# Mutating an antibody Fv against a PqqD family protein

The target was a PqqD family protein from Eubacteriales, possibly a single domain of it.

Target sequence: MFIKTLKIKKGFILRELGGEFCLAYEADTNNGALDGLPSINETGIFLWDQLEKGCTPEELVSALVTKKYLDREDAEADVGEFLAKLINGKVVDYTK

Starting Fv, with heavy (H:) and light (L:) chains each numbered sequentially: VH: EVQLVESGGGLVQPGGSLRLSCAASGFSVTSYAMTWVRQAPGKGLEWIGYINGDSGTAYYASWAKSRSTISRDTSKNTVYLQMGSLRAEDMAVYYCARGVKPESLILSAWGQGTTVTVSS VL: AIRMTQSPSSFSASTGDRVTITCQASESTDGKISWYQQKPGKAPKLLIYYIITLKSGVPSRFSGSGSGTDFTLTISSLQPEDFATYYCAQASYGPTIELVFGGGTKVEIK

Computed backbone of the complex, before any changes:
């Protein structure tokens, strides 16, 4: 796969608010909620935990298939959608 | 194997109508969005509309809304496009395509297309 | 409605070249950007979706990048089978649901 390793940028965290998780920047509570991700479901939390360590999109897809027993094409689409939100929100870095 | 086969193209008169079919195999049309896209000769791709897999609700491009109907027959695993008030600019290859998800406009599989010719 | 401006509209390239095609949305997007390849007389084929996600079976020389309004398709080393027309597309899901294609980029042999 051509896709580089992705990793959560320093300072971004998941914050629990009212029993739900949201993306936040730990130093600025007024900018806690990120575009398109006011809350994060169980799948998003699982993918986030993998991304904190740094991983490829292919590794995320494989992990999601194993955890959720999803069809691989469906897992690919779910991971892709999640990653696009983080990329568009500038929450992740590319690494080699 | 996922396949989409369009049919129903051919020669139509101005002011007439078309009814195209898209027979799907290898998946259920209720599990993925189904989309119609057209391409006039030498031109780019133009979205017509789609039908959501879960809800069965159809949505249309603004230009197509007043004269188009997208429907499905789930027992035949087939999606349809009806379009009336045809004009010369409706001459095109008409494609059906499948979304990556029940609601998705990201088109992971395409049929070969069926050609509609509008003549005087 | 969002407009997608794709550039260049065409260009000539040689096998082995690094090819870059850009697509600009008239408004900020939420990352529902896809790229399609179309050869003459054939249906389009999905290459990349959600900005960077390579469709299963697509060669790794294809890559996507971008955010906000600006998106890029890159072919790292052009192959003979890559001479085709490429389209970007943006999917919107509300308040207005629509799919908008760019005007296309024809990659021709030099």
């Amino acid at each position: 796969m051509f896709i580089k390793t992705l990793k959560i940028k320093k300072g971004f965290i998941l914050r629990e608010l009212g029993g739900e998780f949201c993306l936040a920047y730990e130093a600025d509570t007024n900018n806690g909620a990120l575009d398109g991700l006011p809350s994060i479901n169980e799948t998003g939390i699982f993918l986030w935990d993998q991304l904190e360590k740094g991983c490829t999109p292919e590794e995320l897809v494989s992990a999601l298939v194993t955890k959720k027993y999803l069809d691989r094409e469906d897992a690919e689409a779910d991971v892709g959608e999640f990653l696009a939100k983080l990329i568009n929100g500038k929450v992740v870095d590319y690494t080699k | 194997e996922v396949q989409l086969v369009e049919s129903g193209g051919g020669l139509v008169q101005p002011g007439g109508s078309l009814r195209l079919s898209c027979a799907a195999s290898g998946f259920s049309v209720t599990s993925y969005a189904m989309t119609w896209v057209r391409q006039a000769p030498g031109k780019g791709l133009e979205w017509i509309g789609y039908i959501n897999g879960d809800s069965g609700t159809a949505y249309y491009a603004s230009w197509a809304k007043s004269r188009s109907t997208i429907s499905r027959d789930t027992s035949k695993n087939t999606v349809y496009l009806q379009m009336g008030s045809l004009r010369a600019e409706d001459m095109a290859v008409y494609y059906c395509a499948r979304g990556v998800k029940p609601e998705s406009l990201i088109l992971s599989a395409w049929g070969q297309g069926t050609t509609v010719t509008v003549s005087s | 409605a969002i407009r997608m401006t794709q550039s260049p509209s065409s260009f000539s390239a040689s096998t082995g070249d690094r090819v870059t095609i850009t697509c600009q949305a008239s408004e900020s997007t939420d990352g529902k950007i896809s790229w399609y390849q179309q050869k003459p007389g054939k249906a389009p084929k999905l290459l990349i979706y959600y900005i960077i996600t390579l469709k299963s079976g697509v060669p790794s020389r294809f890559s996507g990048s971008g955010s906000g309004t600006d998106f890029t398709l890159t072919i790292s080393s052009l192959q003979p089978e890559d001479f085709a027309t490429y389209y970007c597309a943006q999917a919107s899901y509300g308040p207005t649901i629509e799919l908008v294609f760019g005007g296309g980029t024809k990659v021709e042999i030099k």

All structures and mutation effects described here came from computational prediction, and none was measured.

## The heavy chain loops and CDR-L2

In the first trial, H:Y32K/L:T53I made predicted binding stronger than in the starting design. In CDR-H1, H:Y32 had only grazed the target's D74, whereas lysine formed a salt bridge with it. In CDR-L2, L:T53 had made slight contact with target E76 and G80, while isoleucine settled against both and reached V79 (residues without a prefix belong to the target throughout).

Both changes made chemical sense: a positive charge met an acid, and a nonpolar side chain covered an exposed stretch of helix. Nearby, H:S108 gained a hydrogen bond to E73 and the L:D30 backbone gained one to N88, although L:S67 lost its bond to K90. Neither mutation could be credited alone, and the pair became the running best.

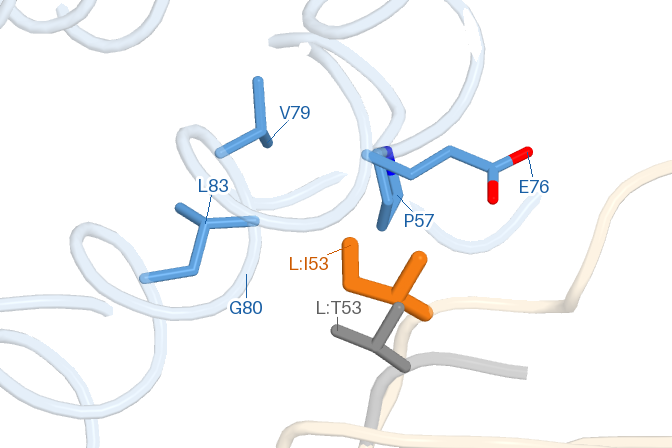
L:T53I near target P57, E76, V79, G80 and L83, with the old side chain gray, the new one orange and target residues blue. Each close-up shows one of several predicted models, with close polar atoms joined by dashes; the text follows the consensus of the predictions, so the two can differ.

With H:R98K, in CDR-H3, the modelled interaction was essentially undisturbed. Arginine had formed a salt bridge with target E73, and lysine did the same, suggesting that either positive group could serve. The running best kept its arginine.

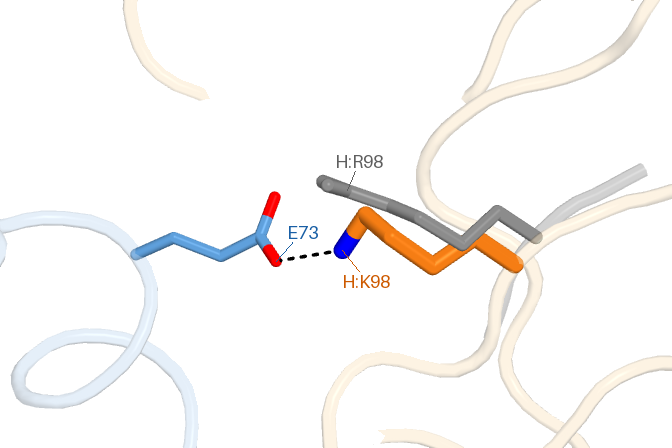
H:R98K beside target E73.

The model suggested that L:I51L/L:L54F left affinity lower than that of the running best. Of these CDR-L2 residues, L:I51 had lightly touched A84, I87 and N88, and leucine leaned more firmly on I87 alone. Phenylalanine at L:54 stayed as marginal to E76 as leucine had been. Meanwhile, the backbones of L:T29 and L:D30 lost their hydrogen bonds to N88, and L:Y49 came away from A77. The altered side chain shapes may have shifted the neighboring loops, and the pair was dropped.

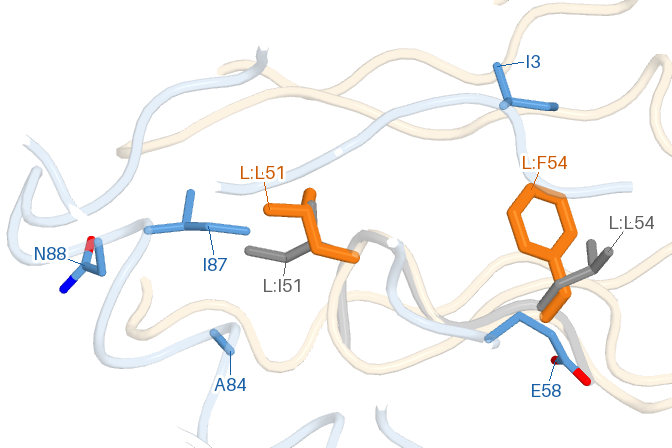
L:I51L/L:L54F with target I3, E58, A84, I87 and N88.

For the H:R98K/H:L107P variant, the predicted strength of binding grew. H:K98 again preserved the salt bridge to E73, while H:107, also in CDR-H3, had no lasting contact with the target as either leucine or proline. H:V100 gained contact with E73, but H:K101 and L:Y49 lost theirs with A77, as did L:Y50 with A84.

Because H:R98K alone had been neutral, the gain pointed to the proline or to its pairing with lysine. Proline restricts the backbone and may have favored a useful loop shape, though the contacts did not establish this. Both mutations entered the running best.

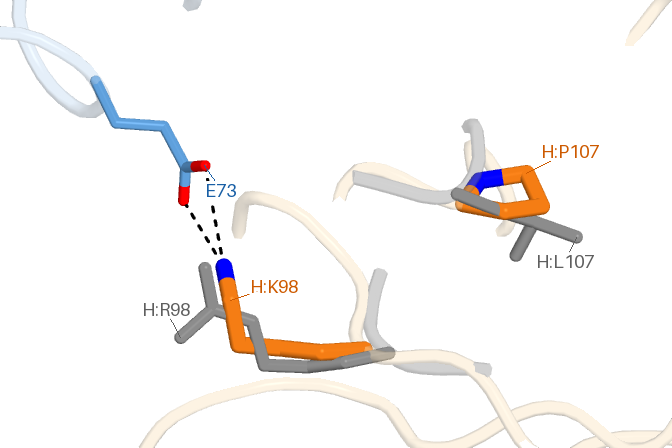
H:R98K/H:L107P with target E73.

## The central helix and its flanks

Predicted engagement of the target by the H:K32R/L:Y50R variant waned sharply. In the running best, H:K32 paired with D74, and the ring of L:Y50 in CDR-L2 lay across A77, G80 and E81. With the arginines in place, the model could not place the antibody reliably, so there were no new contacts to interpret. Alanine and glycine leave a shallow surface that plausibly suits a ring better than a long, charged chain, but either mutation could have been responsible. Both were discarded.

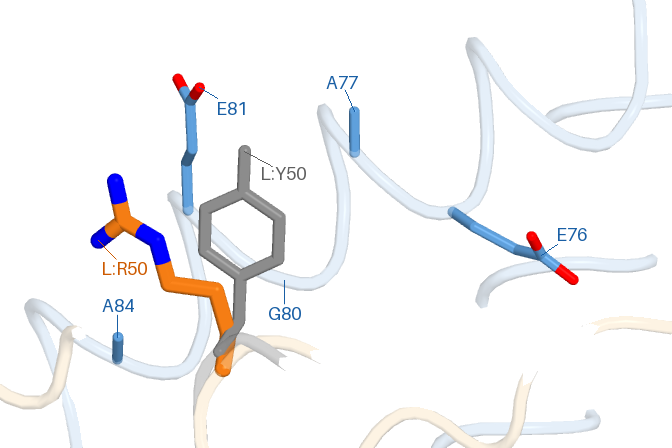
L:Y50R with target E76, A77, G80, E81 and A84.

L:T29N left predicted binding to the target about unchanged. This CDR-L1 position hydrogen bonded to N88 through its backbone, which asparagine could do as well as threonine. The neighboring L:D30 lost its own backbone bond to N88 without apparent cost. The mutation was not kept.

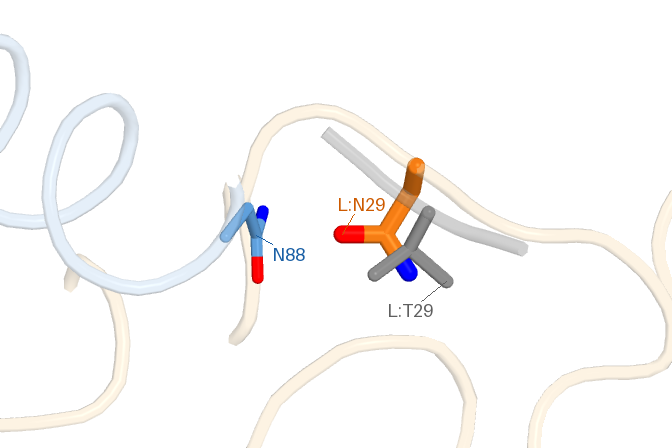
L:T29N beside target N88.

L:L54R made computed binding no different to speak of. Leucine had just brushed E76, whereas arginine reached a new partner, E58, and formed a salt bridge. An exposed ion pair may gain little over leaving both charges in water, which could explain why the new contact brought no benefit. The running best retained leucine.

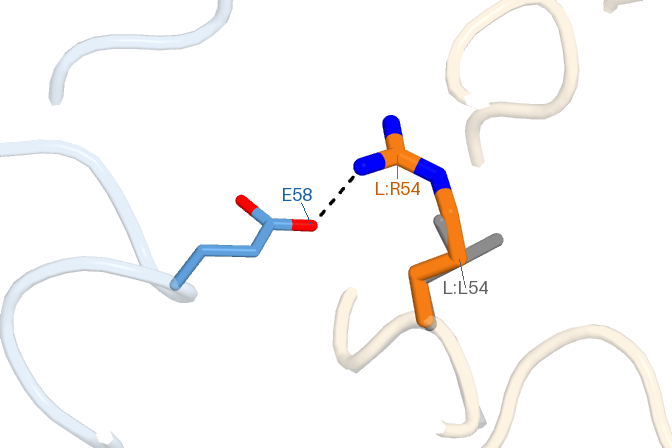
L:L54R beside target E58.

Due to L:I52V, the predicted interaction was reinforced. Isoleucine at this CDR-L2 position had rested against a nonpolar patch made of P57, L83 and I87. Valine, one carbon smaller, kept those partners and added Y94. Around it, L:I51 closed onto I87, L:I53 onto V79 and the framework residue L:S65 onto Y94. The likely explanation was that trimming the side chain let the whole loop sit more snugly. L:I52V was carried into the running best.

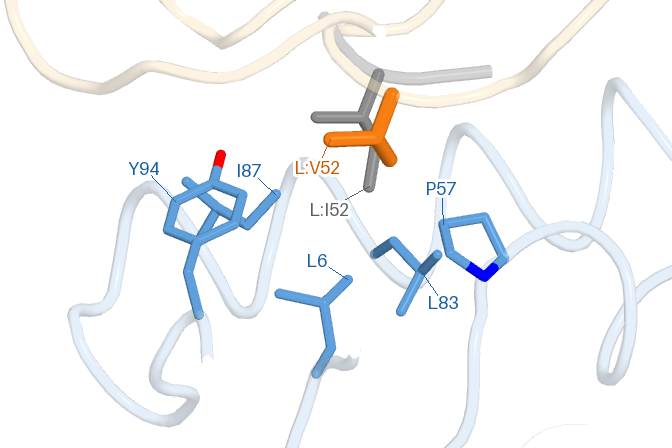
L:I52V among target L6, P57, L83, I87 and Y94.

The model suggested that L:D30K/L:Y50F left affinity roughly where it was. Phenylalanine covered A77, G80 and E81 just as L:Y50 had, implying that the tyrosine hydroxyl was dispensable. In CDR-L1, lysine gave up the backbone hydrogen bond from L:D30 to N88 and remained only in faint contact. In the framework, L:S65 lost a hydrogen bond to K4 and L:S76 lost contact with M1. Neither mutation was adopted.

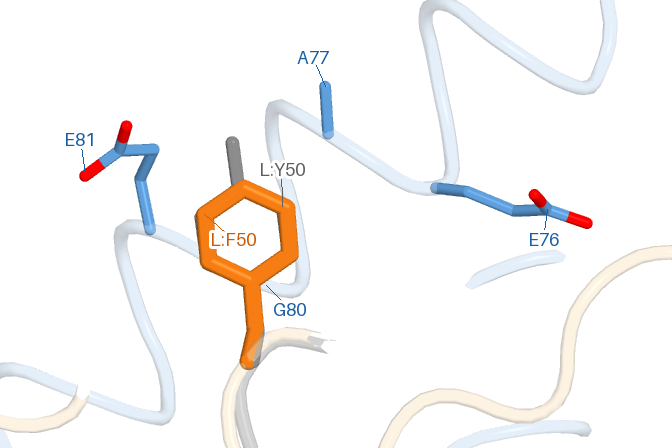
L:Y50F against target E76, A77, G80 and E81.

For the H:S108E/L:D30Y variant, the predicted strength of binding persisted at about the same level. In CDR-H3, glutamate replaced the serine's hydrogen bond to E73 with a close approach of like charges. H:K32 also lost its salt bridge to D74, and H:V100 its contact with A77. At L:30, tyrosine traded the backbone bond to N88 for packing against that residue. The ring may have offset the heavy chain's losses, or those contacts may have mattered little. The running best stood.

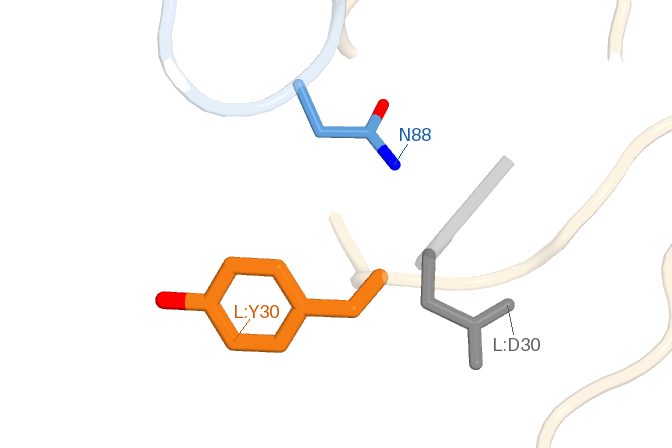
L:D30Y beside target N88.

## CDR-L2 and the adjoining framework

Modelled engagement of the target by the L:Y49L/L:V52A variant fell steeply. L:Y49, the framework residue just before CDR-L2, had both lain against E76 and hydrogen bonded to it. Leucine did neither and merely skimmed A77. Alanine at L:52 withdrew from L83, I87 and Y94, keeping only a trace of contact with P57.

New contacts, including a salt bridge from H:K32 to E73, did not compensate. Alanine was probably too small to fill the nonpolar patch, but its effect could not be separated from the loss of the tyrosine. The pair was rejected.

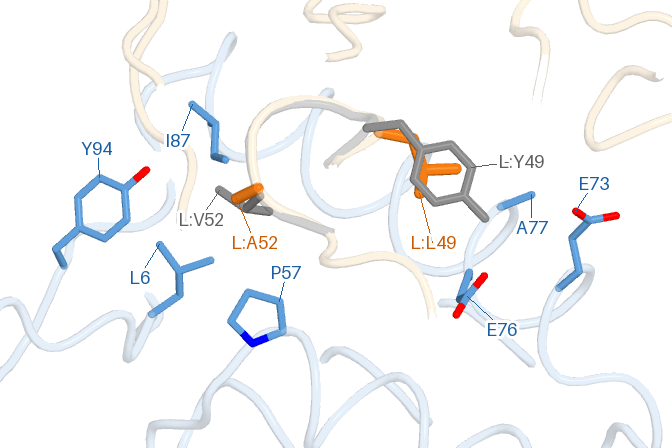
L:Y49L/L:V52A with target L6, P57, E73, E76, A77, I87 and Y94.

L:I53F greatly weakened predicted binding to the target. Isoleucine had fitted against E76, V79 and G80. The larger ring kept E76 but lay toward P57 and V61 instead of the others. L:V52 lost L83, H:V100 lost E73, and the L:D30 backbone bond to N88 disappeared. As a lone mutation, this showed that being hydrophobic was not enough at L:53, and the extra bulk probably unseated its neighbors. Isoleucine stayed.

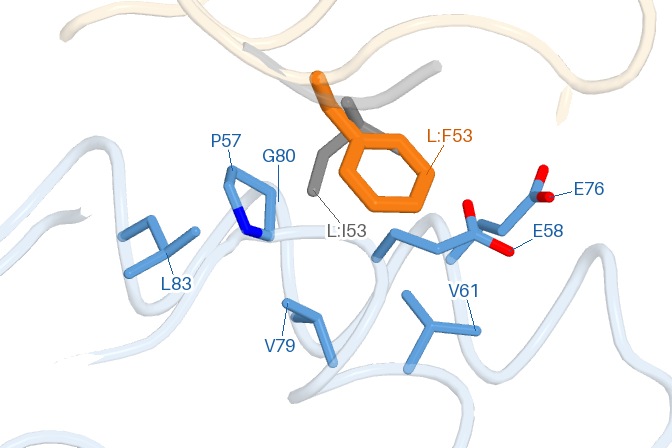
L:I53F among target P57, E58, V61, E76, V79, G80 and L83.

## Across the light chain loops and CDR-H3

L:T29H/L:G31H made no appreciable difference to expected binding. Both CDR-L1 positions were peripheral in the running best, with L:T29 just reaching N88 and L:G31 close to A84 and N88. Histidine at L:29 made no consistent contact, while histidine at L:31 formed a backbone hydrogen bond to N88 as L:D30 lost its own. The loop seemed able to meet N88 from several positions. These mutations were left behind.

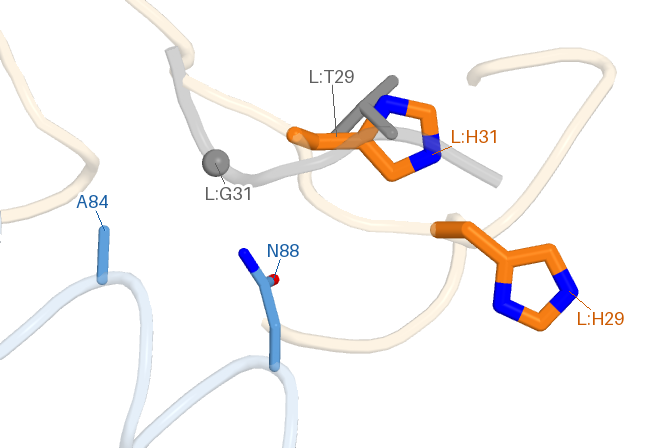
L:T29H/L:G31H near target A84 and N88.

Due to L:Y49T/L:Y50Q, the computed interaction was undermined. Threonine lost the hydrogen bond and packing that L:Y49 had made with E76. Glutamine kept only G80 from the stretch that L:Y50 had covered. L:K55 moved against E76, but H:K32 parted from D74 and H:V100 from A77. Smaller polar side chains apparently could not replace the broad surface of the adjacent rings, so the running best kept both tyrosines.

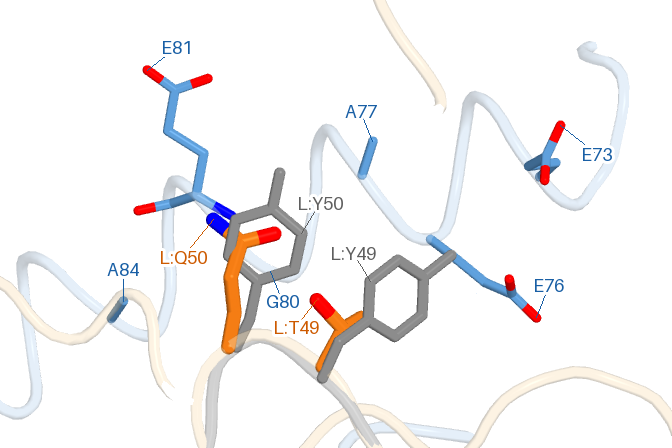
L:Y49T/L:Y50Q with target E73, E76, A77, G80, E81 and A84.

The model suggested that H:V100G left affinity close to its previous level. This CDR-H3 valine had nestled against E73 and A77, whereas glycine only hovered near E73 and D74. H:K101 regained contact with A77, perhaps making up for the missing side chain. Valine appeared dispensable, but with nothing gained it remained in the running best.

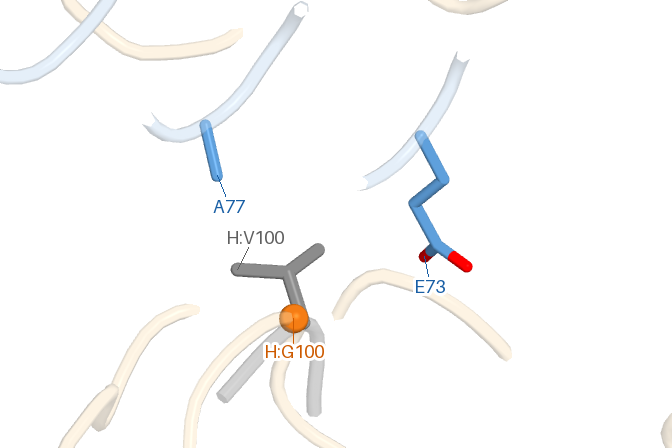
H:V100G near target E73 and A77.

For the H:S108T/L:I53F variant, the predicted strength of binding shrank dramatically. Threonine lost the hydrogen bond from H:S108 to E73. This time phenylalanine retained the isoleucine's partners, E76, V79 and G80, and added P57 and V61. Yet L:Y49 no longer lay against E76, and L:V52 lost P57. Since L:I53F had been very costly alone, it was the likely cause here too, touching more of the target while displacing its neighbors. The variant was set aside.

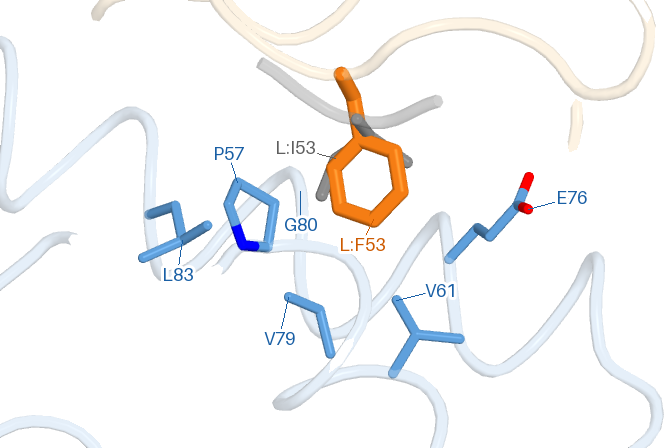
L:I53F among target P57, V61, E76, V79, G80 and L83.

Predicted engagement of the target by the L:Y50H/L:K55I variant dropped heavily. Histidine stayed against G80 and E81 and hydrogen bonded to their backbone, but it no longer covered A77 as tyrosine had. In the same loop, L:K55 had formed salt bridges with E73 and E76, whereas isoleucine scarcely reached E76. L:Y49 also exchanged its hydrogen bond to E76 for one to the A77 backbone. Losing a positive charge beside these acids and shrinking the ring were both plausible causes, and neither mutation was kept.

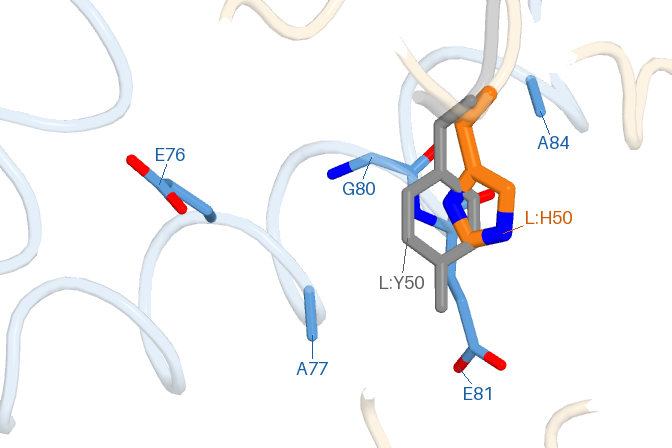
L:Y50H against target E76, A77, G80, E81 and A84.

## What the target wants from a binder

The best design overall carried H:Y32K/H:R98K/H:L107P/L:I52V/L:T53I. It was predicted to bind far better than the starting Fv, with a confidently modelled interface.

Final sequence: VH: EVQLVESGGGLVQPGGSLRLSCAASGFSVTSKAMTWVRQAPGKGLEWIGYINGDSGTAYYASWAKSRSTISRDTSKNTVYLQMGSLRAEDMAVYYCAKGVKPESLIPSAWGQGTTVTVSS VL: AIRMTQSPSSFSASTGDRVTITCQASESTDGKISWYQQKPGKAPKLLIYYIVILKSGVPSRFSGSGSGTDFTLTISSLQPEDFATYYCAQASYGPTIELVFGGGTKVEIK

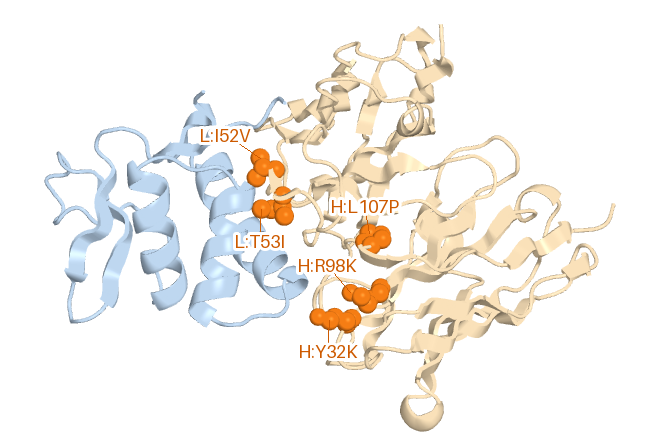
The final complex, with the target pale blue, the binder pale orange and side chains that differ from the start shown as orange spheres.

The predictions favored a close nonpolar fit from CDR-L2, with valine at L:52 against P57, L83, I87 and Y94, and isoleucine at L:53 against E76, V79 and G80. Size mattered: valine outdid isoleucine at L:52, and phenylalanine at L:53 was the clearest thing to avoid. They also favored tyrosine at L:49 beside E76, and tyrosine or phenylalanine at L:50 over A77, G80 and E81. Other replacements at these aromatic positions, and alanine at L:52, appeared only in poorer variants, though always with a second mutation.

Along the acidic side of the helix, the favored design placed lysines at H:32 for D74, H:98 for E73, H:101 for D78 and E81, and L:55 for E73 and E76. Arginine also served at H:98, and proline at H:107 seemed to help indirectly. CDR-L1, H:100 and an added salt bridge from L:54 made little difference. Overall, the predictions favored compact hydrophobic side chains and aromatic rings at the center, bordered by positive charges facing the target's acids.